Client: The target is adenosylcobinamide-phosphate guanylyltransferase from Bacillales.

Target sequence: MHFVTGGYFNGKRNWVKENYTADQWISAYNNAALIEDDSLFSGSTVVLEGLEQWTKNLSEKMVLDEARVYLSRIFDRWLQWEKEDACRRLIIIGTDITKGIVPMEKADRNWRDLTGWVYQDLVTRCSRVDIIWYGLPQTIKGGDNK

Starting minibinder: GITITLEDAGEDDEDEFAKDITANGAVINDDDSGKQYKAQVLIAKNGIASVEIARLDAKGKLLKLYETENFTFKSDDEADLKALIKKVLKAIQ

Consultant: Every structure and outcome here is a prediction, with no binding measurements behind it.

Client: The first step mutates the binder's glutamate 7 to isoleucine, aspartate 12 to threonine, glutamine 40 to isoleucine and leucine 65 to tryptophan. How does it fare?

Consultant: It underperforms the starting design, our baseline, in silico. Ile40 and Trp65 pack against target Trp133, and Thr12 against target Phe9. But the binder loses hydrogen bonds from Glu7 and Ala26 to target Tyr134, and from Gln40 to the target's Phe9 backbone, which may outweigh that packing.

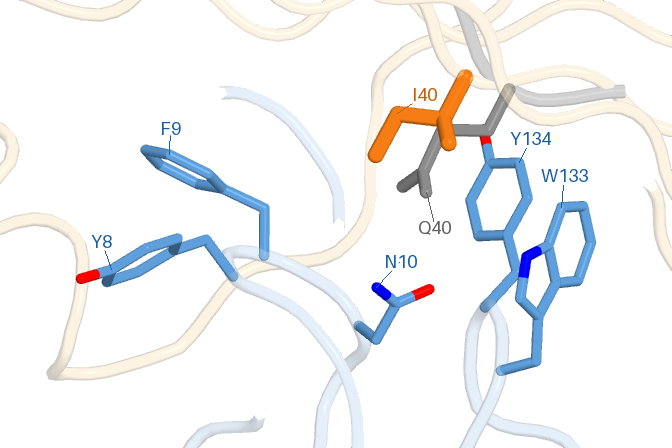
Glutamine 40 to isoleucine near target Phe9, Trp133 and Tyr134, with the old side chain gray, the new one orange and the target blue. Here and below, any dashes link polar atoms that lie close in one sampled model; the text follows the consensus of the predictions, so the two can differ.

Client: What about alanine 54 to leucine with leucine 62 to tryptophan?

Consultant: The pair is predicted to be damaging, with no reliable bound structure. Both original residues rest on target Trp133, so two larger side chains may crowd it.

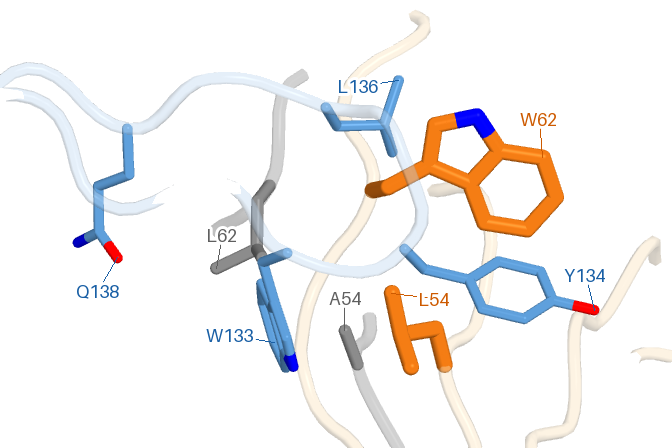
Alanine 54 to leucine and leucine 62 to tryptophan by target Trp133 and Leu136.

Client: Aspartate 15 to glycine, leucine 42 to glutamine, leucine 62 to isoleucine and glutamate 69 to aspartate?

Consultant: These are predicted to be tolerated, leaving the baseline in place. Gln42 keeps leucine's contact with target Ile101 and hydrogen-bonds to the target's Tyr8 backbone. Ile62 reaches beyond target Trp133 to Leu136 and Gln138. Perhaps offsetting this, binder Glu67 loses its hydrogen bond to target Gly100.

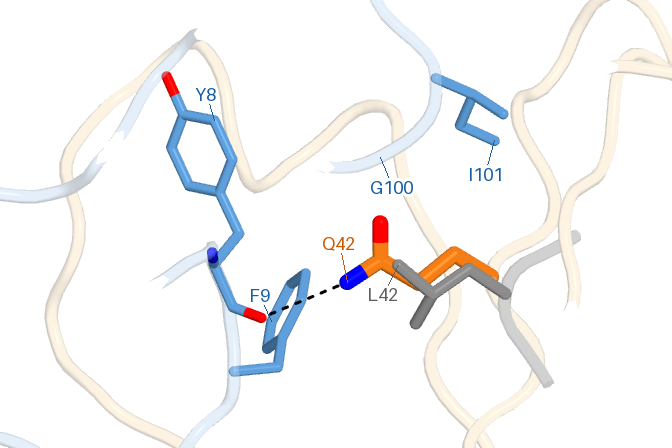
Leucine 42 to glutamine near target Tyr8 and Ile101.

Client: Glutamate 52 to leucine and leucine 62 to glutamine?

Consultant: That is a far poorer predicted binder, with no dependable placement. Both positions lie against target Trp133. Leucine cannot make Glu52's hydrogen bond, and glutamine puts a polar group where a hydrophobic one sat; either could matter.

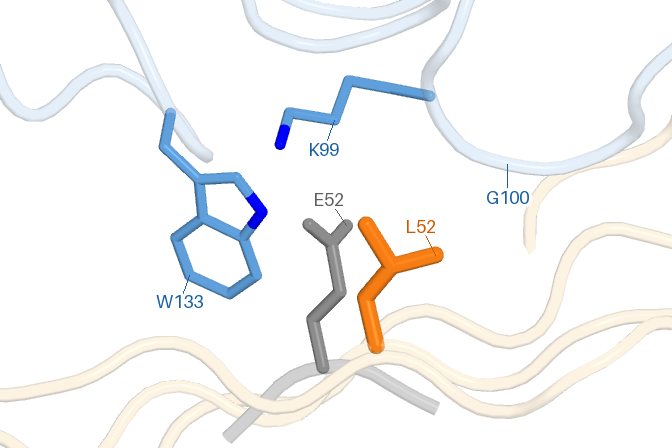
Glutamate 52 to leucine beside target Lys99, Gly100 and Trp133.

Client: Aspartate 15 to leucine with glutamate 67 to tryptophan?

Consultant: It underperforms in silico. Leu15 settles on target Phe9, which Asp15 does not reach, and binder Glu14 gains hydrogen bonds. However, Trp67 finds no lasting partner in place of glutamate's bond to the target's Gly100 backbone, a possible cost.

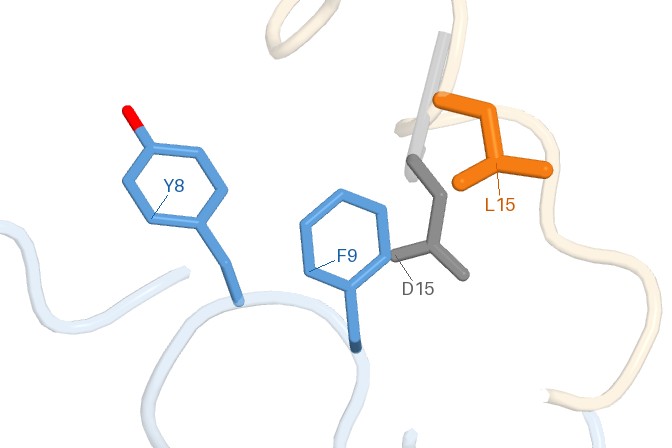
Aspartate 15 to leucine near target Tyr8 and Phe9.

Client: Glycine 10 to valine and leucine 65 to isoleucine?

Consultant: Both together are predicted to be tolerated, and the baseline stays. Val10 gives the binder's loop a contact with target Tyr134, without evident benefit. Ile65 covers target Trp133 much as leucine does.

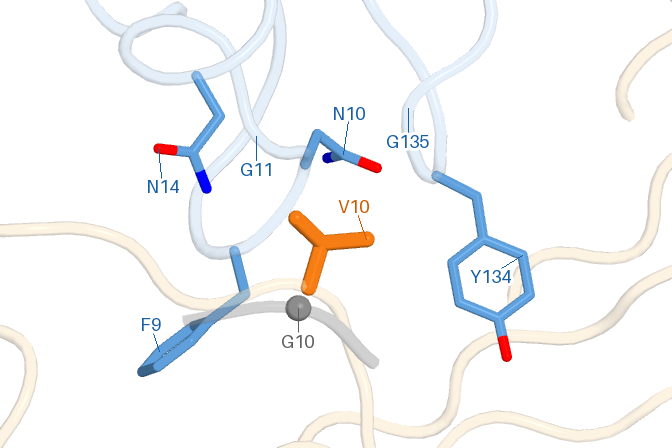
Glycine 10 to valine near target Phe9 and Tyr134.

Client: Aspartate 12 to tyrosine and aspartate 20 to tyrosine?

Consultant: This is a poorer predicted binder. Neither aspartate has a steady partner, and only Tyr12 gains any, target Gly11 and Tyr134. Meanwhile binder Glu14 leaves target Tyr29 and binder Glu67 loses its hydrogen bond, suggesting a shifted fit.

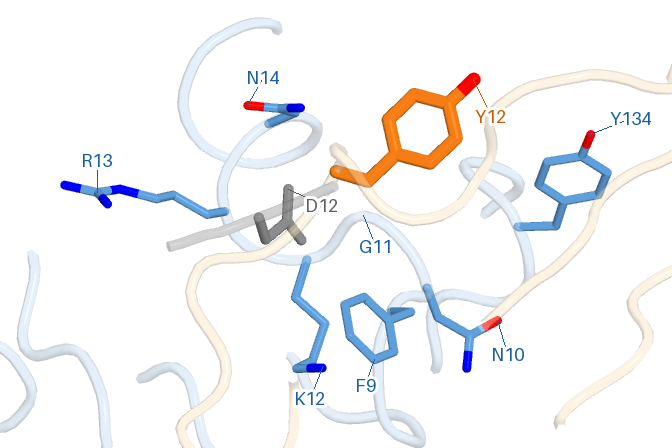
Aspartate 12 to tyrosine near target Gly11 and Tyr134.

Client: Aspartate 13 to asparagine and aspartate 15 to threonine?

Consultant: The pair outperforms the baseline by a wide margin in silico and replaces it. Both aspartates only graze the target, whereas Asn13 packs on target Tyr29 and Thr15 on target Glu52. Binder Phe17 also gains target Val102 and Trp111. Removing negative charge near a target glutamate plausibly lets this loop settle, though neither mutation can be credited alone.

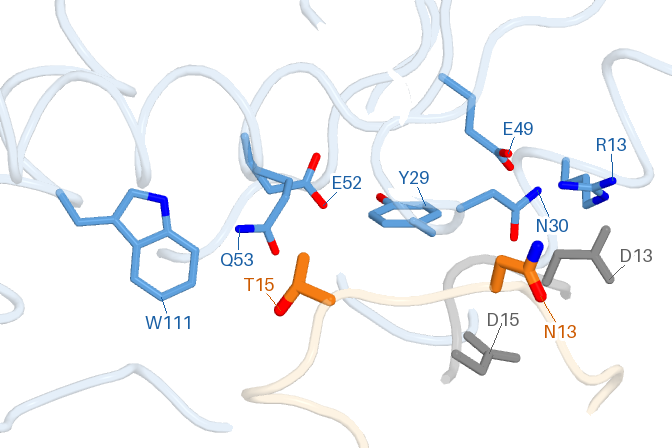
Aspartate 13 to asparagine and aspartate 15 to threonine near target Tyr29 and Glu52.

Client: From there, threonine 15 to isoleucine and alanine 44 to leucine?

Consultant: They are predicted to be severely damaging, and the docking becomes uncertain. Isoleucine removes a hydroxyl beside target Glu52, while leucine adds bulk where Ala44 just brushes target Ile101. Either might disturb the fit.

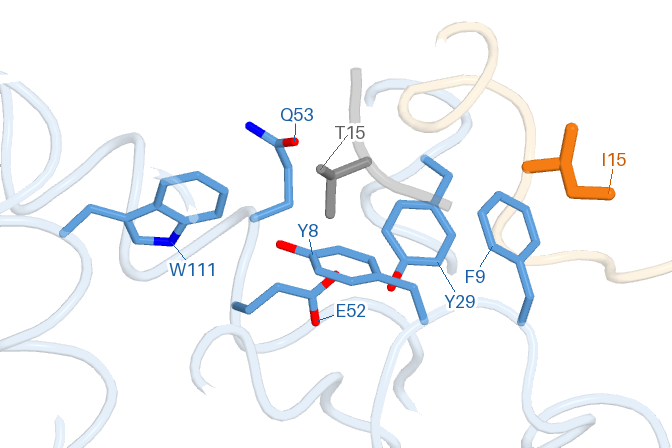
Threonine 15 to isoleucine near target Tyr29, Glu52 and Gln53.

Client: Lysine 38 to arginine with alanine 54 to glutamine?

Consultant: This underperforms badly in silico, giving no trustworthy complex. Lys38 lies against target Trp133 and Tyr134, and Ala54 against that same tryptophan. Arginine keeps the charge, so shape may be the problem; this is also another setback involving a larger residue at 54.

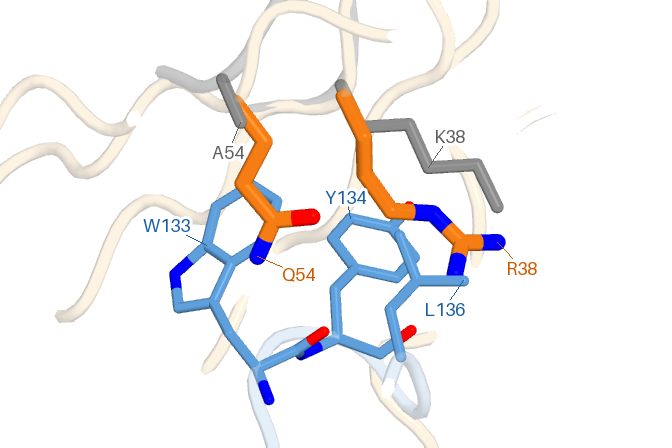
Lysine 38 to arginine and alanine 54 to glutamine by target Trp133 and Tyr134.

Client: Glutamine 40 to isoleucine with leucine 62 to isoleucine?

Consultant: This is a better predicted binder and becomes the baseline. Ile40 trades a hydrogen bond to the target's Phe9 backbone for packing on its Trp133 and Tyr134, while Ile62 adds target Leu136 and Gln138. Hydrophobic coverage seems to repay even the loss of binder Glu52's hydrogen bond. Both mutations appear in earlier steps that bring no gain, so context evidently matters.

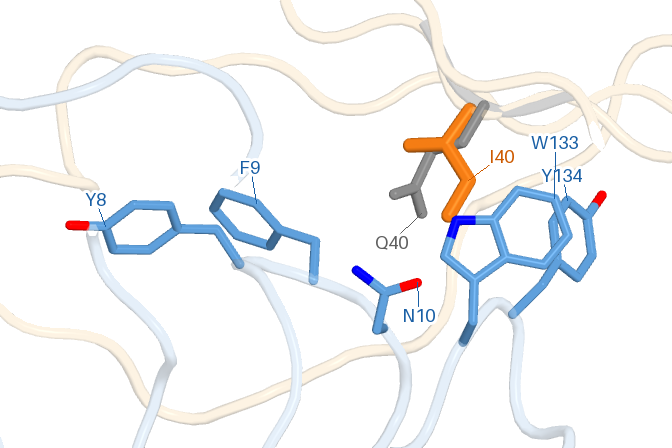
Glutamine 40 to isoleucine among target Phe9, Trp133 and Tyr134.

Client: Alanine 9 to leucine, glycine 10 to alanine, glutamate 11 to alanine and isoleucine 48 to serine?

Consultant: The set is predicted to be advantageous, and all four carry forward. Leu9 packs against target Tyr134, where alanine only skims target Phe9. The other three remain marginal contacts, making leucine a plausible but unproven contributor.

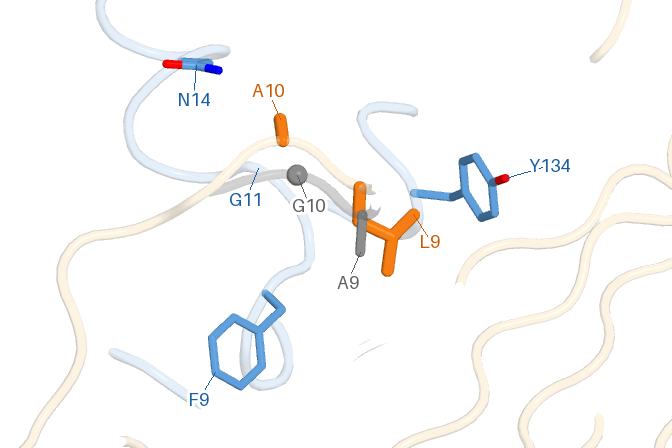
Alanine 9 to leucine and glycine 10 to alanine near target Phe9 and Tyr134.

Client: Aspartate 12 to histidine and lysine 38 to phenylalanine?

Consultant: That makes a much poorer predicted binder, without a credible binding mode. In this baseline, binder Asp12 hydrogen-bonds to the target backbone from Asn10 to Arg13 and forms a salt bridge with target Lys12. Histidine probably cannot replace that carboxylate, and Phe38 may fit poorly against the target's aromatic pair.

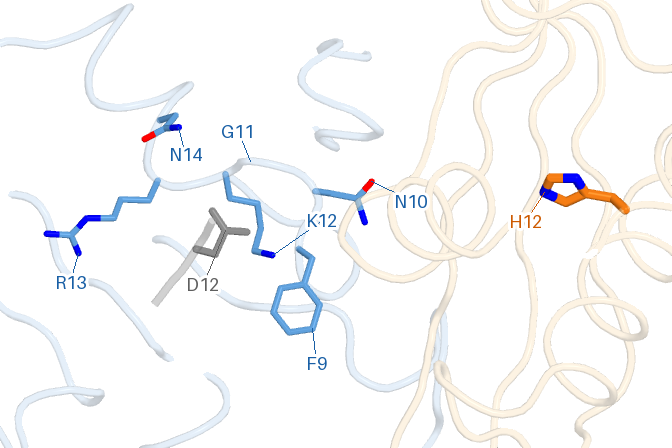
Aspartate 12 to histidine by target Asn10, Gly11, Lys12 and Arg13.

Client: Threonine 15 to serine, alanine 26 to arginine, glutamate 52 to arginine and glutamate 67 to isoleucine?

Consultant: These are predicted to be highly damaging, with no convincing arrangement left. Binder Glu67 now pairs with target Lys99, which isoleucine cannot do. Serine trims a side chain touching target Tyr29, Glu52 and Gln53, and the arginines bring bulk and charge near target Trp133 and Tyr134. Their separate effects are unknown.

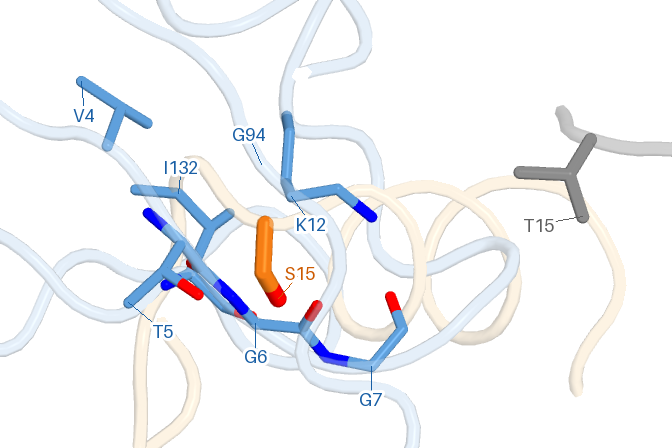
Threonine 15 to serine, shown with target Gly6, Gly7 and Lys12.

Client: Phenylalanine 17 to valine and alanine 23 to glutamate?

Consultant: The variant underperforms sharply in silico and cannot be placed with confidence. Phe17 nestles among target Tyr8, Ile101, Val102, Pro103 and Trp111, a patch valine is probably too small to fill. Glutamate also introduces charge where Ala23 meets target Phe9.

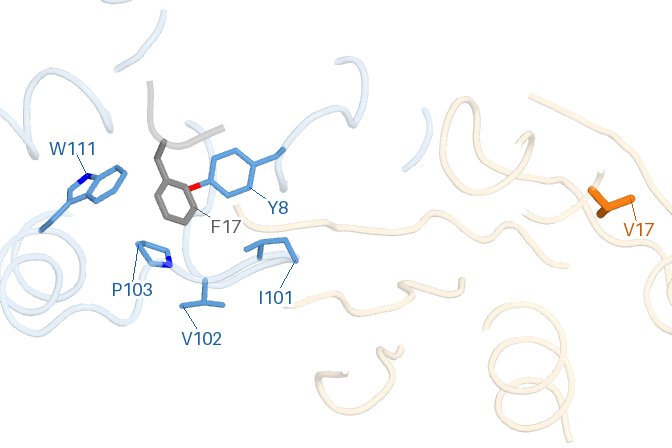
Phenylalanine 17 to valine among target Tyr8, Val102, Pro103 and Trp111.

Client: Asparagine 13 to aspartate, lysine 35 to glutamate, lysine 38 to tyrosine and glutamate 52 to aspartate?

Consultant: This is a far poorer predicted binder, its position unresolved. It restores charge beside target Tyr29 and alters two side chains lying on target Trp133; either change may hurt. Lys35 has no steady target contact to lose.

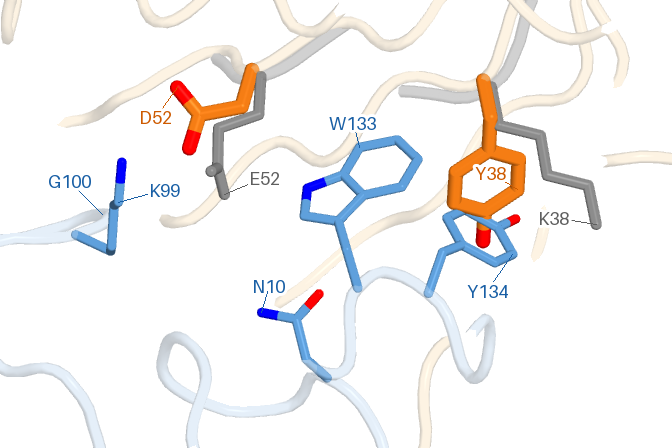
Lysine 38 to tyrosine and glutamate 52 to aspartate near target Trp133 and Tyr134.

Client: Aspartate 12 to serine with glutamate 67 to tyrosine?

Consultant: The pair is predicted to be damaging. Ser12 loses aspartate's backbone hydrogen bonds and its salt bridge to target Lys12, and Tyr67 hardly reaches target Lys99. Binder contacts with target Gly100 and Ile101 also fall away, suggesting the acids help hold the interface together.

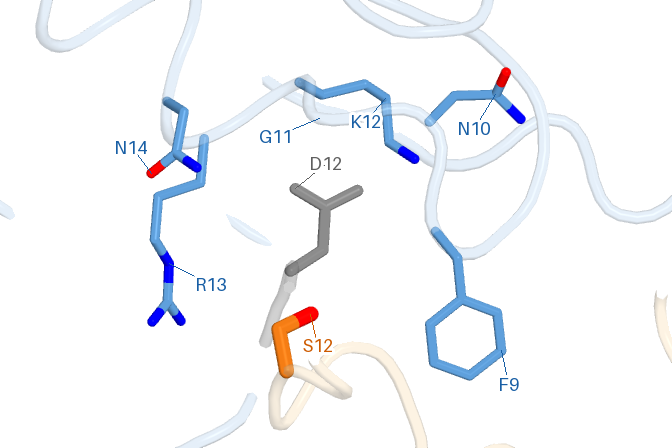
Aspartate 12 to serine near target Phe9, Gly11 and Lys12.

Client: Leucine 9 to methionine and serine 48 to tyrosine?

Consultant: They are predicted to be tolerated, so the baseline stands. Methionine, similarly hydrophobic, keeps the packing on target Tyr134, and tyrosine, like serine, scarcely meets target Ile101.

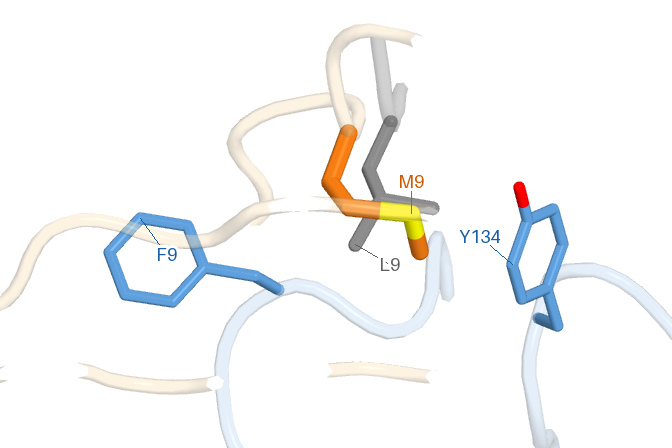
Leucine 9 to methionine near target Phe9 and Tyr134.

Client: Which design is best overall?

Consultant: The one carrying Leu9, Ala10, Ala11, Asn13, Thr15, Ile40, Ser48 and Ile62. It is a far better predicted binder than the start, with a confidently modelled interface.

Final sequence: GITITLEDLAADNETEFAKDITANGAVINDDDSGKQYKAIVLIAKNGSASVEIARLDAKGKILKLYETENFTFKSDDEADLKALIKKVLKAIQ

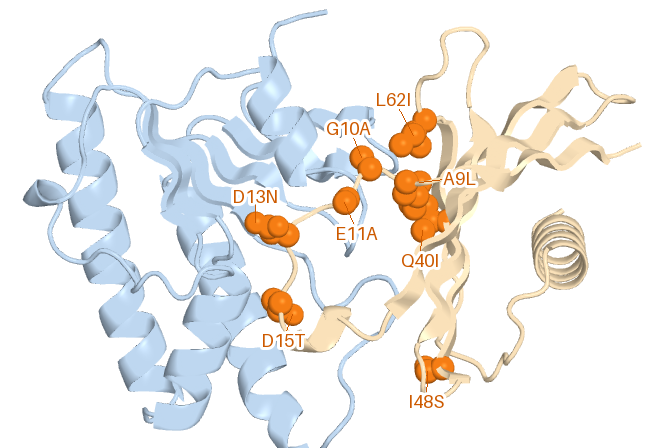
The final complex, with the target pale blue, the binder pale orange and the mutated side chains as orange spheres.

Client: What does this target want from a binder?

Consultant: The predictions favor covering target Trp133 and Tyr134 with aliphatic side chains: leucine or methionine at binder position 9, isoleucine at 40 and 62, and leucine or isoleucine at 65, alongside Glu7, Lys38, Glu52 and a small Ala54. The binder's loop does best with neutral, polar Asn13 and Thr15 near target Tyr29 and Glu52, and aromatic Phe17 in the patch around target Trp111. Binder Asp12 and Glu67 supply acids for target Lys12 and Lys99, while position 48 looks permissive.

They disfavor removing those acids, shrinking binder Phe17, enlarging Ala54 or replacing Lys38 or Glu52. Since every step combines mutations, these remain inferences about individual positions.